Mutational analysis of an antibody Fv against a bacterial OmpA family protein

Target, a bacterial OmpA family protein (possibly a single domain): MTVNGYSDNGGGEGINFPLSVQRATTVADFLAAQGVARDHITARGYGSANPIASNDTPEGRAKNRRVEIVVS

Starting Fv, with heavy (HC) and light (LC) chains each numbered sequentially: VH: DVQLQESGPSLVKPSQTLSLTCSVTGDSITNGYWSWIRKFPGNRLEYMGFVSPNGNAYYNPSLKSRISITRDTSKNQYYLDLNSVTTEDTATYYCANFDEGYWGQGTLVTVSA VL: DIVLTQSPATLSVTPGNSVSLSCRASQSVKDFLHWYQQKSHESPRLLIKYTSKSHSGIPSRFSGSGSGTDFTLSINSVETEDFGMYFCQQTGSDGYTFGGGTKLEIK

Predicted starting complex, target first:
């Protein structure tokens, strides 16, 4: 499975990248603590890529600050 | 398994452009962030920059307008161009992906007259 | 630029003993502090990210702790394969600076 972390566009990519990786890593660690084998989890940061809502509103930015879990 | 391999010249003359290629297998370079890092003689490491999933680049301010990082998604390669090199740019150059902790083997580039 | 100061520069240890490596930042990097190992003639290997989060496949004898400006990499019961260079890196600010490294060598 793949855990994809995302940010809003609020900090520049130099900030967004590490933040999105941290978000993905935190969720991956939680899944491992629940019994998923850690070597079966790929955690990745995507920064502000692939927004699912407008970054022009606080509500949209909150939706973009997310993790997506993809089971392949 | 993901593998990264640096390629390019081992010797570059001062004032020229240093150009390196990172070839990636086992993953798409559109997934996550892909970096260049160099290690100077004496074990000092410097983060140079990355190309983002959207194809945009980030550069370490210390390198300013001397650096360009680009990619070719059809070849699954990304590139480093470092302009106006001096002997102080002599280093081992690595391509890397931080998320997964993958690093290439590194390539030594010597800048000498 | 944030300066990371690693100490000691060299640490001699007998296998089986435990050690701690220090990394100090000139300003807070929050928990955006990562540890790498580099053995002779090898590429760096990510050990710990975000202060204390073990990277996949890293032996449990490696652990990280600290916050803000003071960070520690601990190696419990050092093995012969652990000798080499250790670097910290921050990504809490521009430049993503590395520390100068600590050499772990056999006593």
């Amino acid at each position: 499975m793949t855990v994809n972390g995302y940010s809003d566009n609020g900090g520049g990519e130099g900030i967004n990248f590490p933040l999105s990786v941290q978000r993905a890593t935190t969720v991956a660690d939680f899944l491992a603590a629940q019994g998923v084998a850690r070597d079966h989890i790929t955690a990745r940061g995507y920064g502000s890529a692939n927004p699912i809502a407008s970054n022009d509103t606080p509500e949209g930015r909150a939706k973009n600050r997310r993790v997506e879990i993809v089971v392949s | 398994d993901v593998q990264l391999q640096e390629s390019g010249p081992s010797l570059v003359k001062p004032s020229q452009t240093l150009s390196l290629t990172c070839s990636v297998t086992g993953d798409s370079i559109t997934n996550g962030y892909w970096s260049w890092i160099r290690k100077f003689p004496g074990n000092r490491l410097e983060y140079m920059g990355f190309v983002s999933p959207n194809g945009n680049a980030y550069y370490n301010p210390s390198l300013k307008s001397r650096i360009s990082i680009t990619r070719d998604t059809s070849k699954n390669q990304y590139y480093l161009d470092l302009n106006s090199v001096t002997t102080e740019d002599t280093a081992t150059y690595y391509c890397a992906n931080f998320d997964e902790g993958y690093w290439g083997q590194g390539t030594l580039v010597t800048v000498s007259a | 630029d944030i300066v990371l100061t690693q100490s000691p520069a060299t640490l001699s240890v007998t296998p089986g003993n435990s050690v701690s490596l220090s990394c100090r930042a000139s300003q807070s990097v929050k928990d955006f502090l990562h540890w790498y190992q580099q053995k002779s003639h090898e590429s760096p290997r990510l050990l710990i990210k975000y202060t204390s989060k073990s990277h996949s496949g890293i032996p449990s004898r490696f652990s990280g702790s600290g916050s803000g400006t003071d960070f520690t990499l601990s190696i419990n019961s050092v093995e012969t394969e652990d000798f080499g260079m250790y670097f910290c890196q921050q990504t809490g600010s521009d430049g993503y600076t590395f520390g100068g490294g600590t050499k772990l060598e056999i006593k």

All structures and effects on binding were predicted computationally rather than measured.

(1) The HC Y33H, LC Y96H mutant was predicted to bind far better than the starting design. In CDR-H1, HC His33 gave up the tyrosine's hydrogen bond to target Glu13 but bonded to the Gly45 backbone, still lying against Phe17 and Tyr46. In CDR-L3, LC His96 kept the hydrogen bond to the target Gly14 backbone while losing contact with Phe17. The smaller rings may have fitted more easily, although neither mutation could be credited alone. Both entered the current lead.

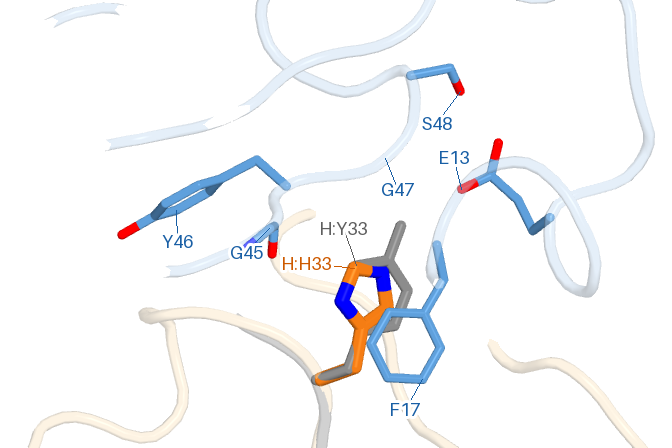
HC Y33H near target Glu13, Phe17, Gly45 and Tyr46, with the old side chain gray, the new one orange and target residues blue. These views use one predicted model apiece and draw its polar contacts as dashes; the text follows the consensus of the predictions, so the two can differ.

(2) Under HC F50Y and F98L, the predicted interface became much weaker, and no reliable pose emerged. HC Phe50 (CDR-H2) and Phe98 (CDR-H3) had both rested on target Phe17. A hydroxyl added to one ring, or loss of the other, may have disturbed this aromatic cluster.

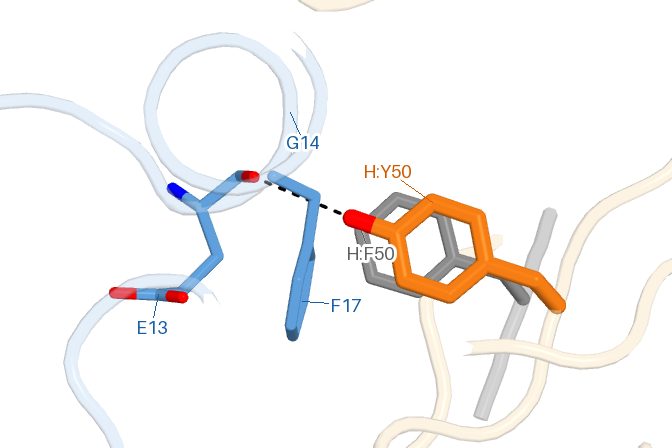
HC F50Y beside target Glu13, Gly14 and Phe17.

(3) With HC P53T and F98D, predicted binding ranked far below the current lead. HC Thr53 preserved the CDR-H2 contact with target Tyr46, but HC Asp98 abandoned Phe17 and Val21, and HC His33 lost its backbone bond to Gly45. A carboxylate probably suited this nonpolar patch poorly.

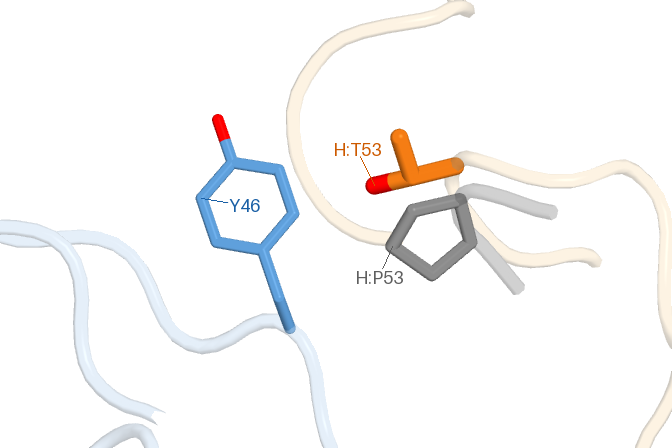
HC P53T beside target Tyr46.

(4) The HC H33M, F50L mutant was predicted to bind far worse and could not be placed with confidence. It removed rings that flanked target Phe17, and methionine could not reproduce the histidine's hydrogen bond to Gly45. Hydrophobicity alone was apparently insufficient.

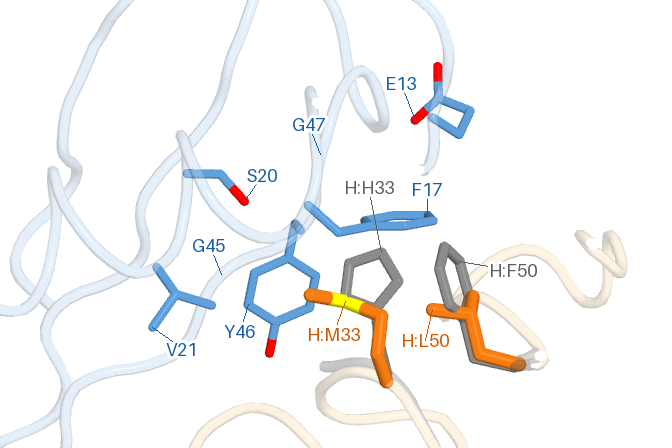
HC H33M and F50L around target Glu13, Phe17, Gly45 and Tyr46.

(5) Under HC T30I and LC T91Y, the modelled interface weakened greatly, leaving the pose uncertain. HC Thr30 had only grazed target Tyr46, whereas LC Thr91 in CDR-L3 sat against Pro18, where a tyrosine may have been too large.

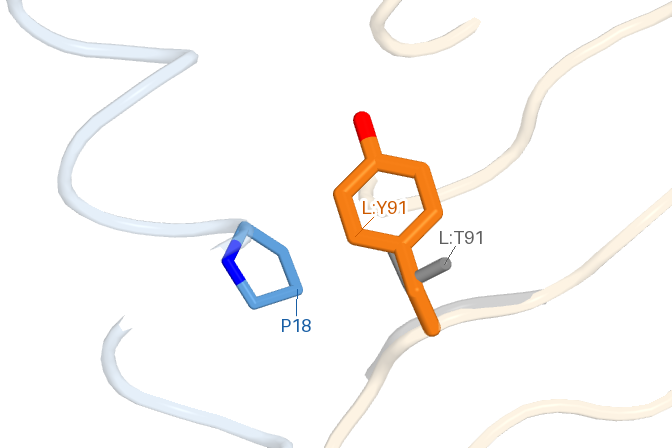
LC T91Y, overlaid on the earlier pose, beside target Pro18.

(6) With HC H33Y and D99W plus LC F32H and Y50V, the binder fell far below the current lead in predicted binding, without a dependable pose. Tryptophan added bulk where HC Asp99 had met target Val21, Arg44 and Gly45. The LC mutations replaced rings covering the target helix at Pro18 and Gln22, and valine could not supply the backbone hydrogen bonds of LC Tyr50. Their separate effects were unresolved.

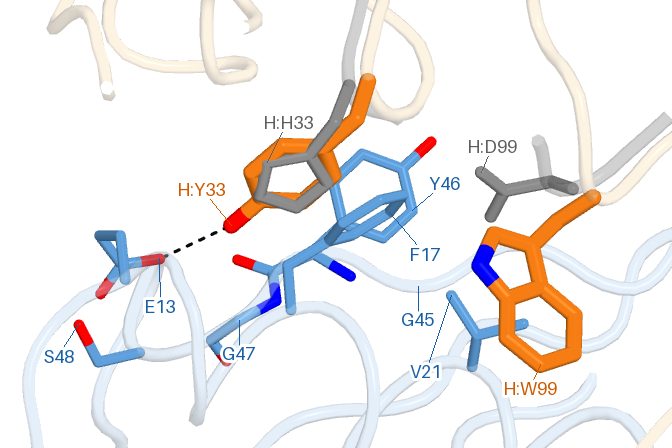
HC H33Y and D99W near target Phe17, Val21, Gly45 and Tyr46.

(7) The HC F50N, LC D94I mutant was expected to bind far worse, and its placement was unreliable. LC Asp94 had merely brushed target Gly14 and Ile15. The likelier cause was replacement of the HC Phe50 ring, which covered target Glu13, Gly14 and Phe17, with a small polar amide.

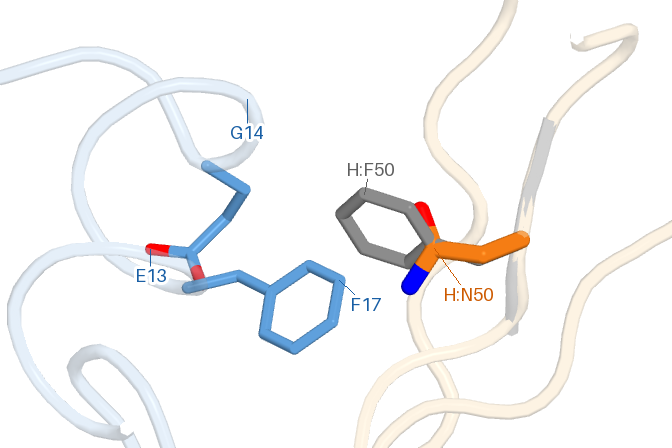
HC F50N, overlaid on the earlier pose, beside target Glu13, Gly14 and Phe17.

(8) Under HC D27P, T30G and F98M plus LC K53Y, the predicted interface became far weaker, with no well-defined pose. The mutations removed the charges that paired HC Asp27 with target Arg44 and LC Lys53 with target Asp29, along with the HC Phe98 ring. Proline and glycine may also have reshaped CDR-H1.

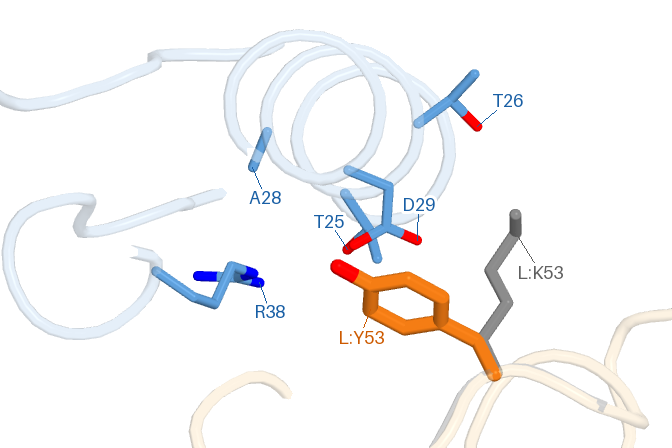
LC K53Y, overlaid on the earlier pose, near target Thr25, Asp29 and Arg38.

(9) With HC N31R and D99L, predicted binding ranked above the current lead. In CDR-H3, HC Leu99 traded the aspartate's contacts with target Arg44 and the Gly45 backbone for packing across Phe17, Pro18 and Val21, a nonpolar surface plausibly better suited to leucine. HC Arg31 lost the asparagine's hydrogen bond to target Tyr46 and formed a backbone-mediated one with Arg44, despite their like charges. Both mutations were carried forward, their contributions unseparated.

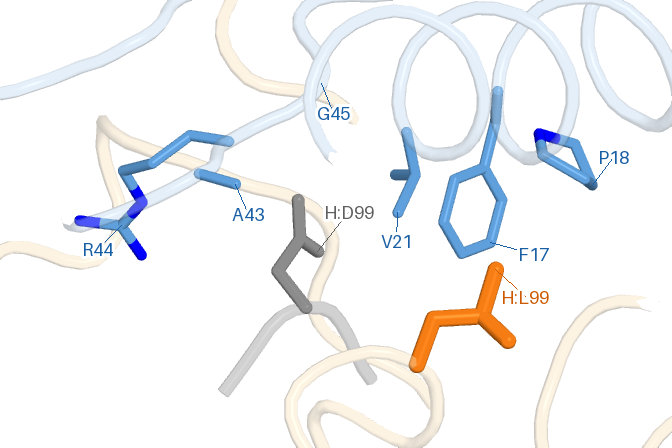
HC D99L near target Phe17, Pro18, Val21 and Arg44.

(10) The mutant combining HC R31H, F98Y and L99Y with LC K49P was predicted to bind far worse. HC His31 still engaged target Arg44 and HC Tyr99 covered the same patch as leucine, but HC Tyr98 and LC His96 both lost Phe17. Larger CDR-H3 residues may have upset that packing, or proline may have strained the LC framework.

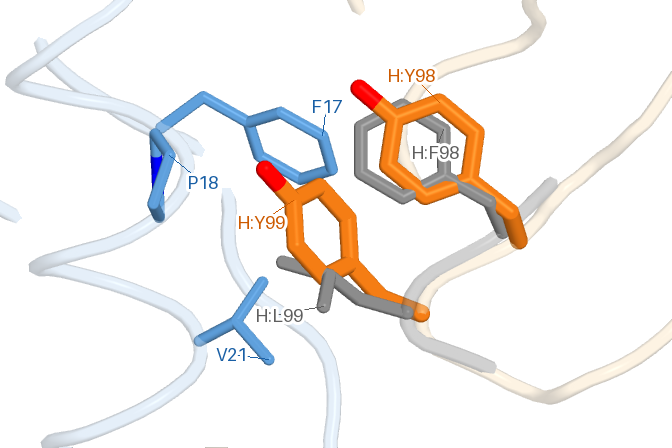
HC L99Y and F98Y beside target Phe17, Pro18 and Val21.

(11) Under HC T30W, F50N and P53F plus LC H96L, the computed interface weakened sharply, and no convincing pose remained. Large rings replaced small residues near target Tyr46, while the HC Phe50 ring and the LC His96 hydrogen bond to target Gly14 were both sacrificed. Any of these could have contributed.

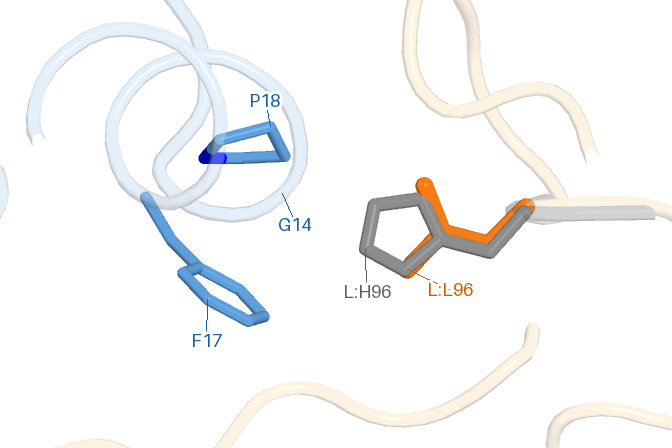
LC H96L, overlaid on the earlier pose, beside target Gly14, Phe17 and Pro18.

(12) With HC G32Y and Y58R, the binder ranked far below the current lead in predicted binding and lacked a settled pose. Arginine might have paired with target Glu13, against which HC Tyr58 had lain, but no benefit was evident. HC Gly32 had skirted target Arg44 and Gly45, possibly leaving no room for a ring.

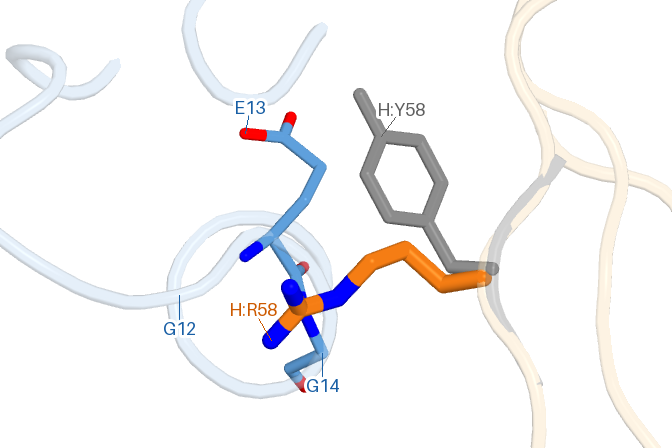
HC Y58R, overlaid on the earlier pose, near target Gly12, Glu13 and Gly14.

(13) The LC F32Y, D94A mutant was predicted to bind about as well as the current lead. In CDR-L1, LC Tyr32 retained the packing on target Pro18, Leu19 and Gln22 and added a hydrogen bond to Gln22, while LC Ala94 remained peripheral. The new bond may only have replaced one to water. Neither mutation was kept.

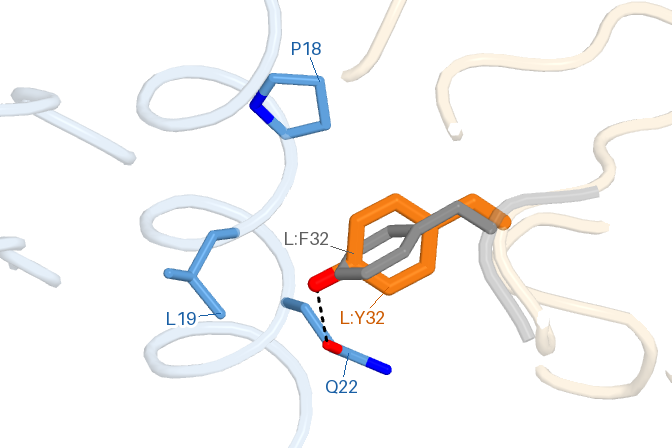
LC F32Y beside target Pro18, Leu19 and Gln22.

(14) Under HC R31I, H33Y and N54D plus LC H96Y, the predicted interface became weaker. HC Tyr33 hydrogen-bonded to target Glu13 and the backbone of Tyr46 and Gly47, HC Asp54 reached Ala49, and LC Tyr96 kept the bond to Gly14. HC Ile31 lay against target Arg44 and Tyr46 without hydrogen bonding, and HC Leu99 lost Pro18, which LC Tyr96 now touched. These largely plausible contacts did not readily explain the decline.

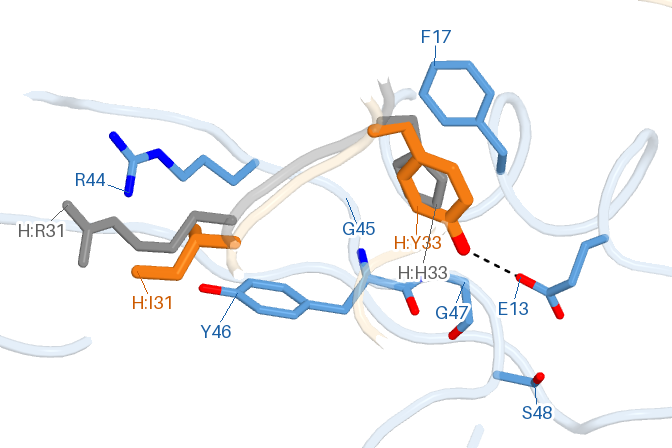
HC H33Y and R31I near target Glu13, Arg44, Tyr46 and Gly47.

(15) With HC D27E, H33Y, N54D and Y58L, predicted binding ranked above the current lead. The longer HC Glu27 kept the salt bridge to target Arg44 and also packed against it, while HC Leu58 took over the contact with Glu13. HC Tyr33 and Asp54 made the same contacts as in mutant 14, so the opposite outcomes pointed to Glu27 and Leu58, to retention of HC Arg31 and LC His96, or to both. All four mutations were carried forward.

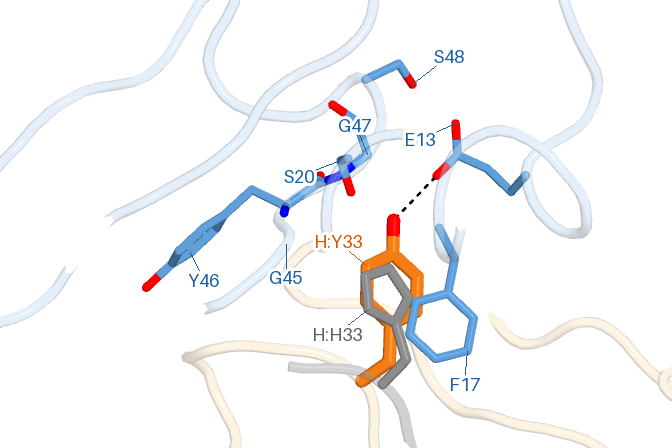
HC H33Y near target Glu13, Phe17, Tyr46 and Gly47.

(16) The HC L58I, LC D31N mutant was predicted to bind far worse, with an indeterminate pose. Isoleucine altered the branching beside target Glu13, and asparagine removed the charge from the LC residue hydrogen-bonded to target Gln22. The earlier contacts did not account for so large an effect from such conservative changes.

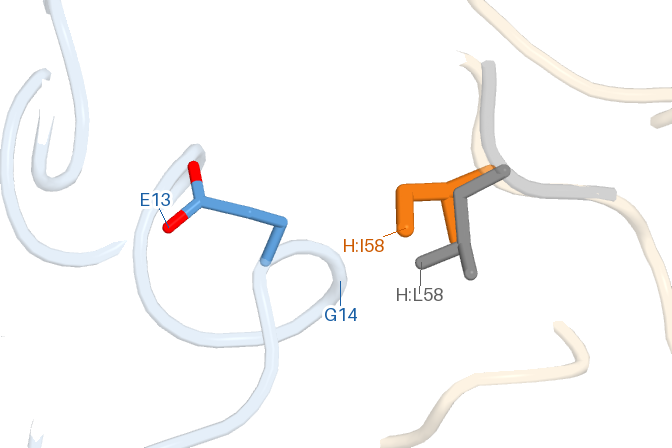
HC L58I, overlaid on the earlier pose, beside target Glu13 and Gly14.

(17) Under HC E27D, L58Y and L99N plus LC H96Y, the modelled interface became much weaker and yielded no trustworthy pose. Three mutations restored starting residues, while the polar HC Asn99 replaced the leucine covering target Phe17, Pro18 and Val21. Loss of that hydrophobic contact was one possible cause.

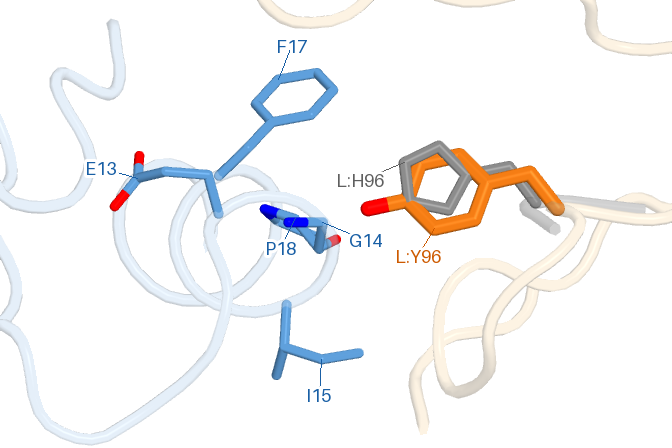
LC H96Y, overlaid on the earlier pose, near target Gly14, Phe17 and Pro18.

(18) With HC Y33F and P53E plus LC Y50F and H96L, predicted binding ranked far below the current lead, and the pose was unresolved. HC Tyr33, LC Tyr50 and LC His96 all lost polar groups, probably forfeiting hydrogen bonds to target Glu13, Gly14, Pro18 and Gln22. HC Glu53 also placed a charge beside target Tyr46.

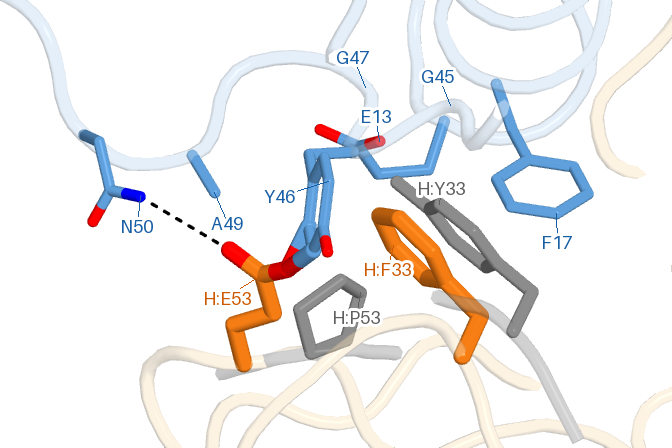
HC Y33F and P53E near target Glu13, Phe17, Tyr46 and Gly47.

Mutant 15 was the best design overall, with a confidently modelled interface and far better predicted binding than the start. It carried HC D27E, N31R, N54D, Y58L and D99L and LC Y96H, with HC Tyr33 restored.

Final sequence: VH: DVQLQESGPSLVKPSQTLSLTCSVTGESITRGYWSWIRKFPGNRLEYMGFVSPDGNALYNPSLKSRISITRDTSKNQYYLDLNSVTTEDTATYYCANFLEGYWGQGTLVTVSA VL: DIVLTQSPATLSVTPGNSVSLSCRASQSVKDFLHWYQQKSHESPRLLIKYTSKSHSGIPSRFSGSGSGTDFTLSINSVETEDFGMYFCQQTGSDGHTFGGGTKLEIK

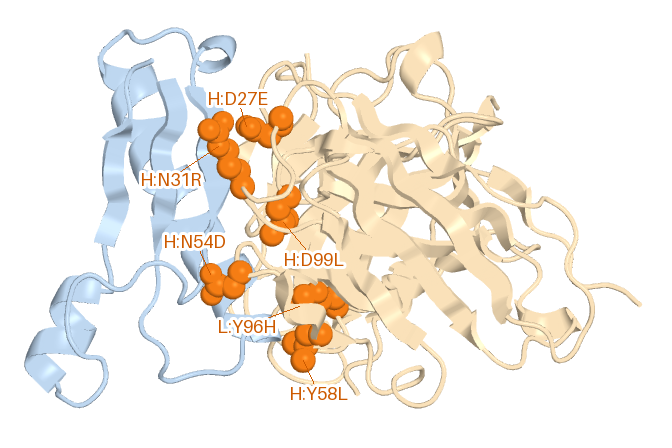
The final complex, with the target pale blue, the binder pale orange and side chains differing from the start as orange spheres.

The predictions favored a nonpolar core over target Phe17, Pro18 and Val21, built from aromatic HC Phe50 and Phe98 and aliphatic HC Leu99, with the small LC Thr91 alongside. Around it they favored rings able to hydrogen-bond to the target backbone: tyrosine or histidine at HC 33 for the Gly45–Gly47 stretch, LC Tyr50 for Pro18 and Gln22, and LC His96 for Gly14. LC 32 accepted phenylalanine or tyrosine over target Leu19 and Gln22, next to the hydrogen-bonding LC Asp31.

At the edges, the favored design offered complementary charges, with HC Glu27 and Glu100 pairing with target Arg44 and LC Lys53 with target Asp29. HC Arg31 packed against target Arg44 and Tyr46, and HC Leu58 against Glu13.

The predictions disfavored mutants that replaced HC Phe50, HC Phe98 or LC His96, stripped hydrogen-bonding groups from the rings, removed the salt bridges, or put large rings at HC 32, HC 99 or LC 91. Because every mutant combined several mutations, these preferences remained inferences about individual positions.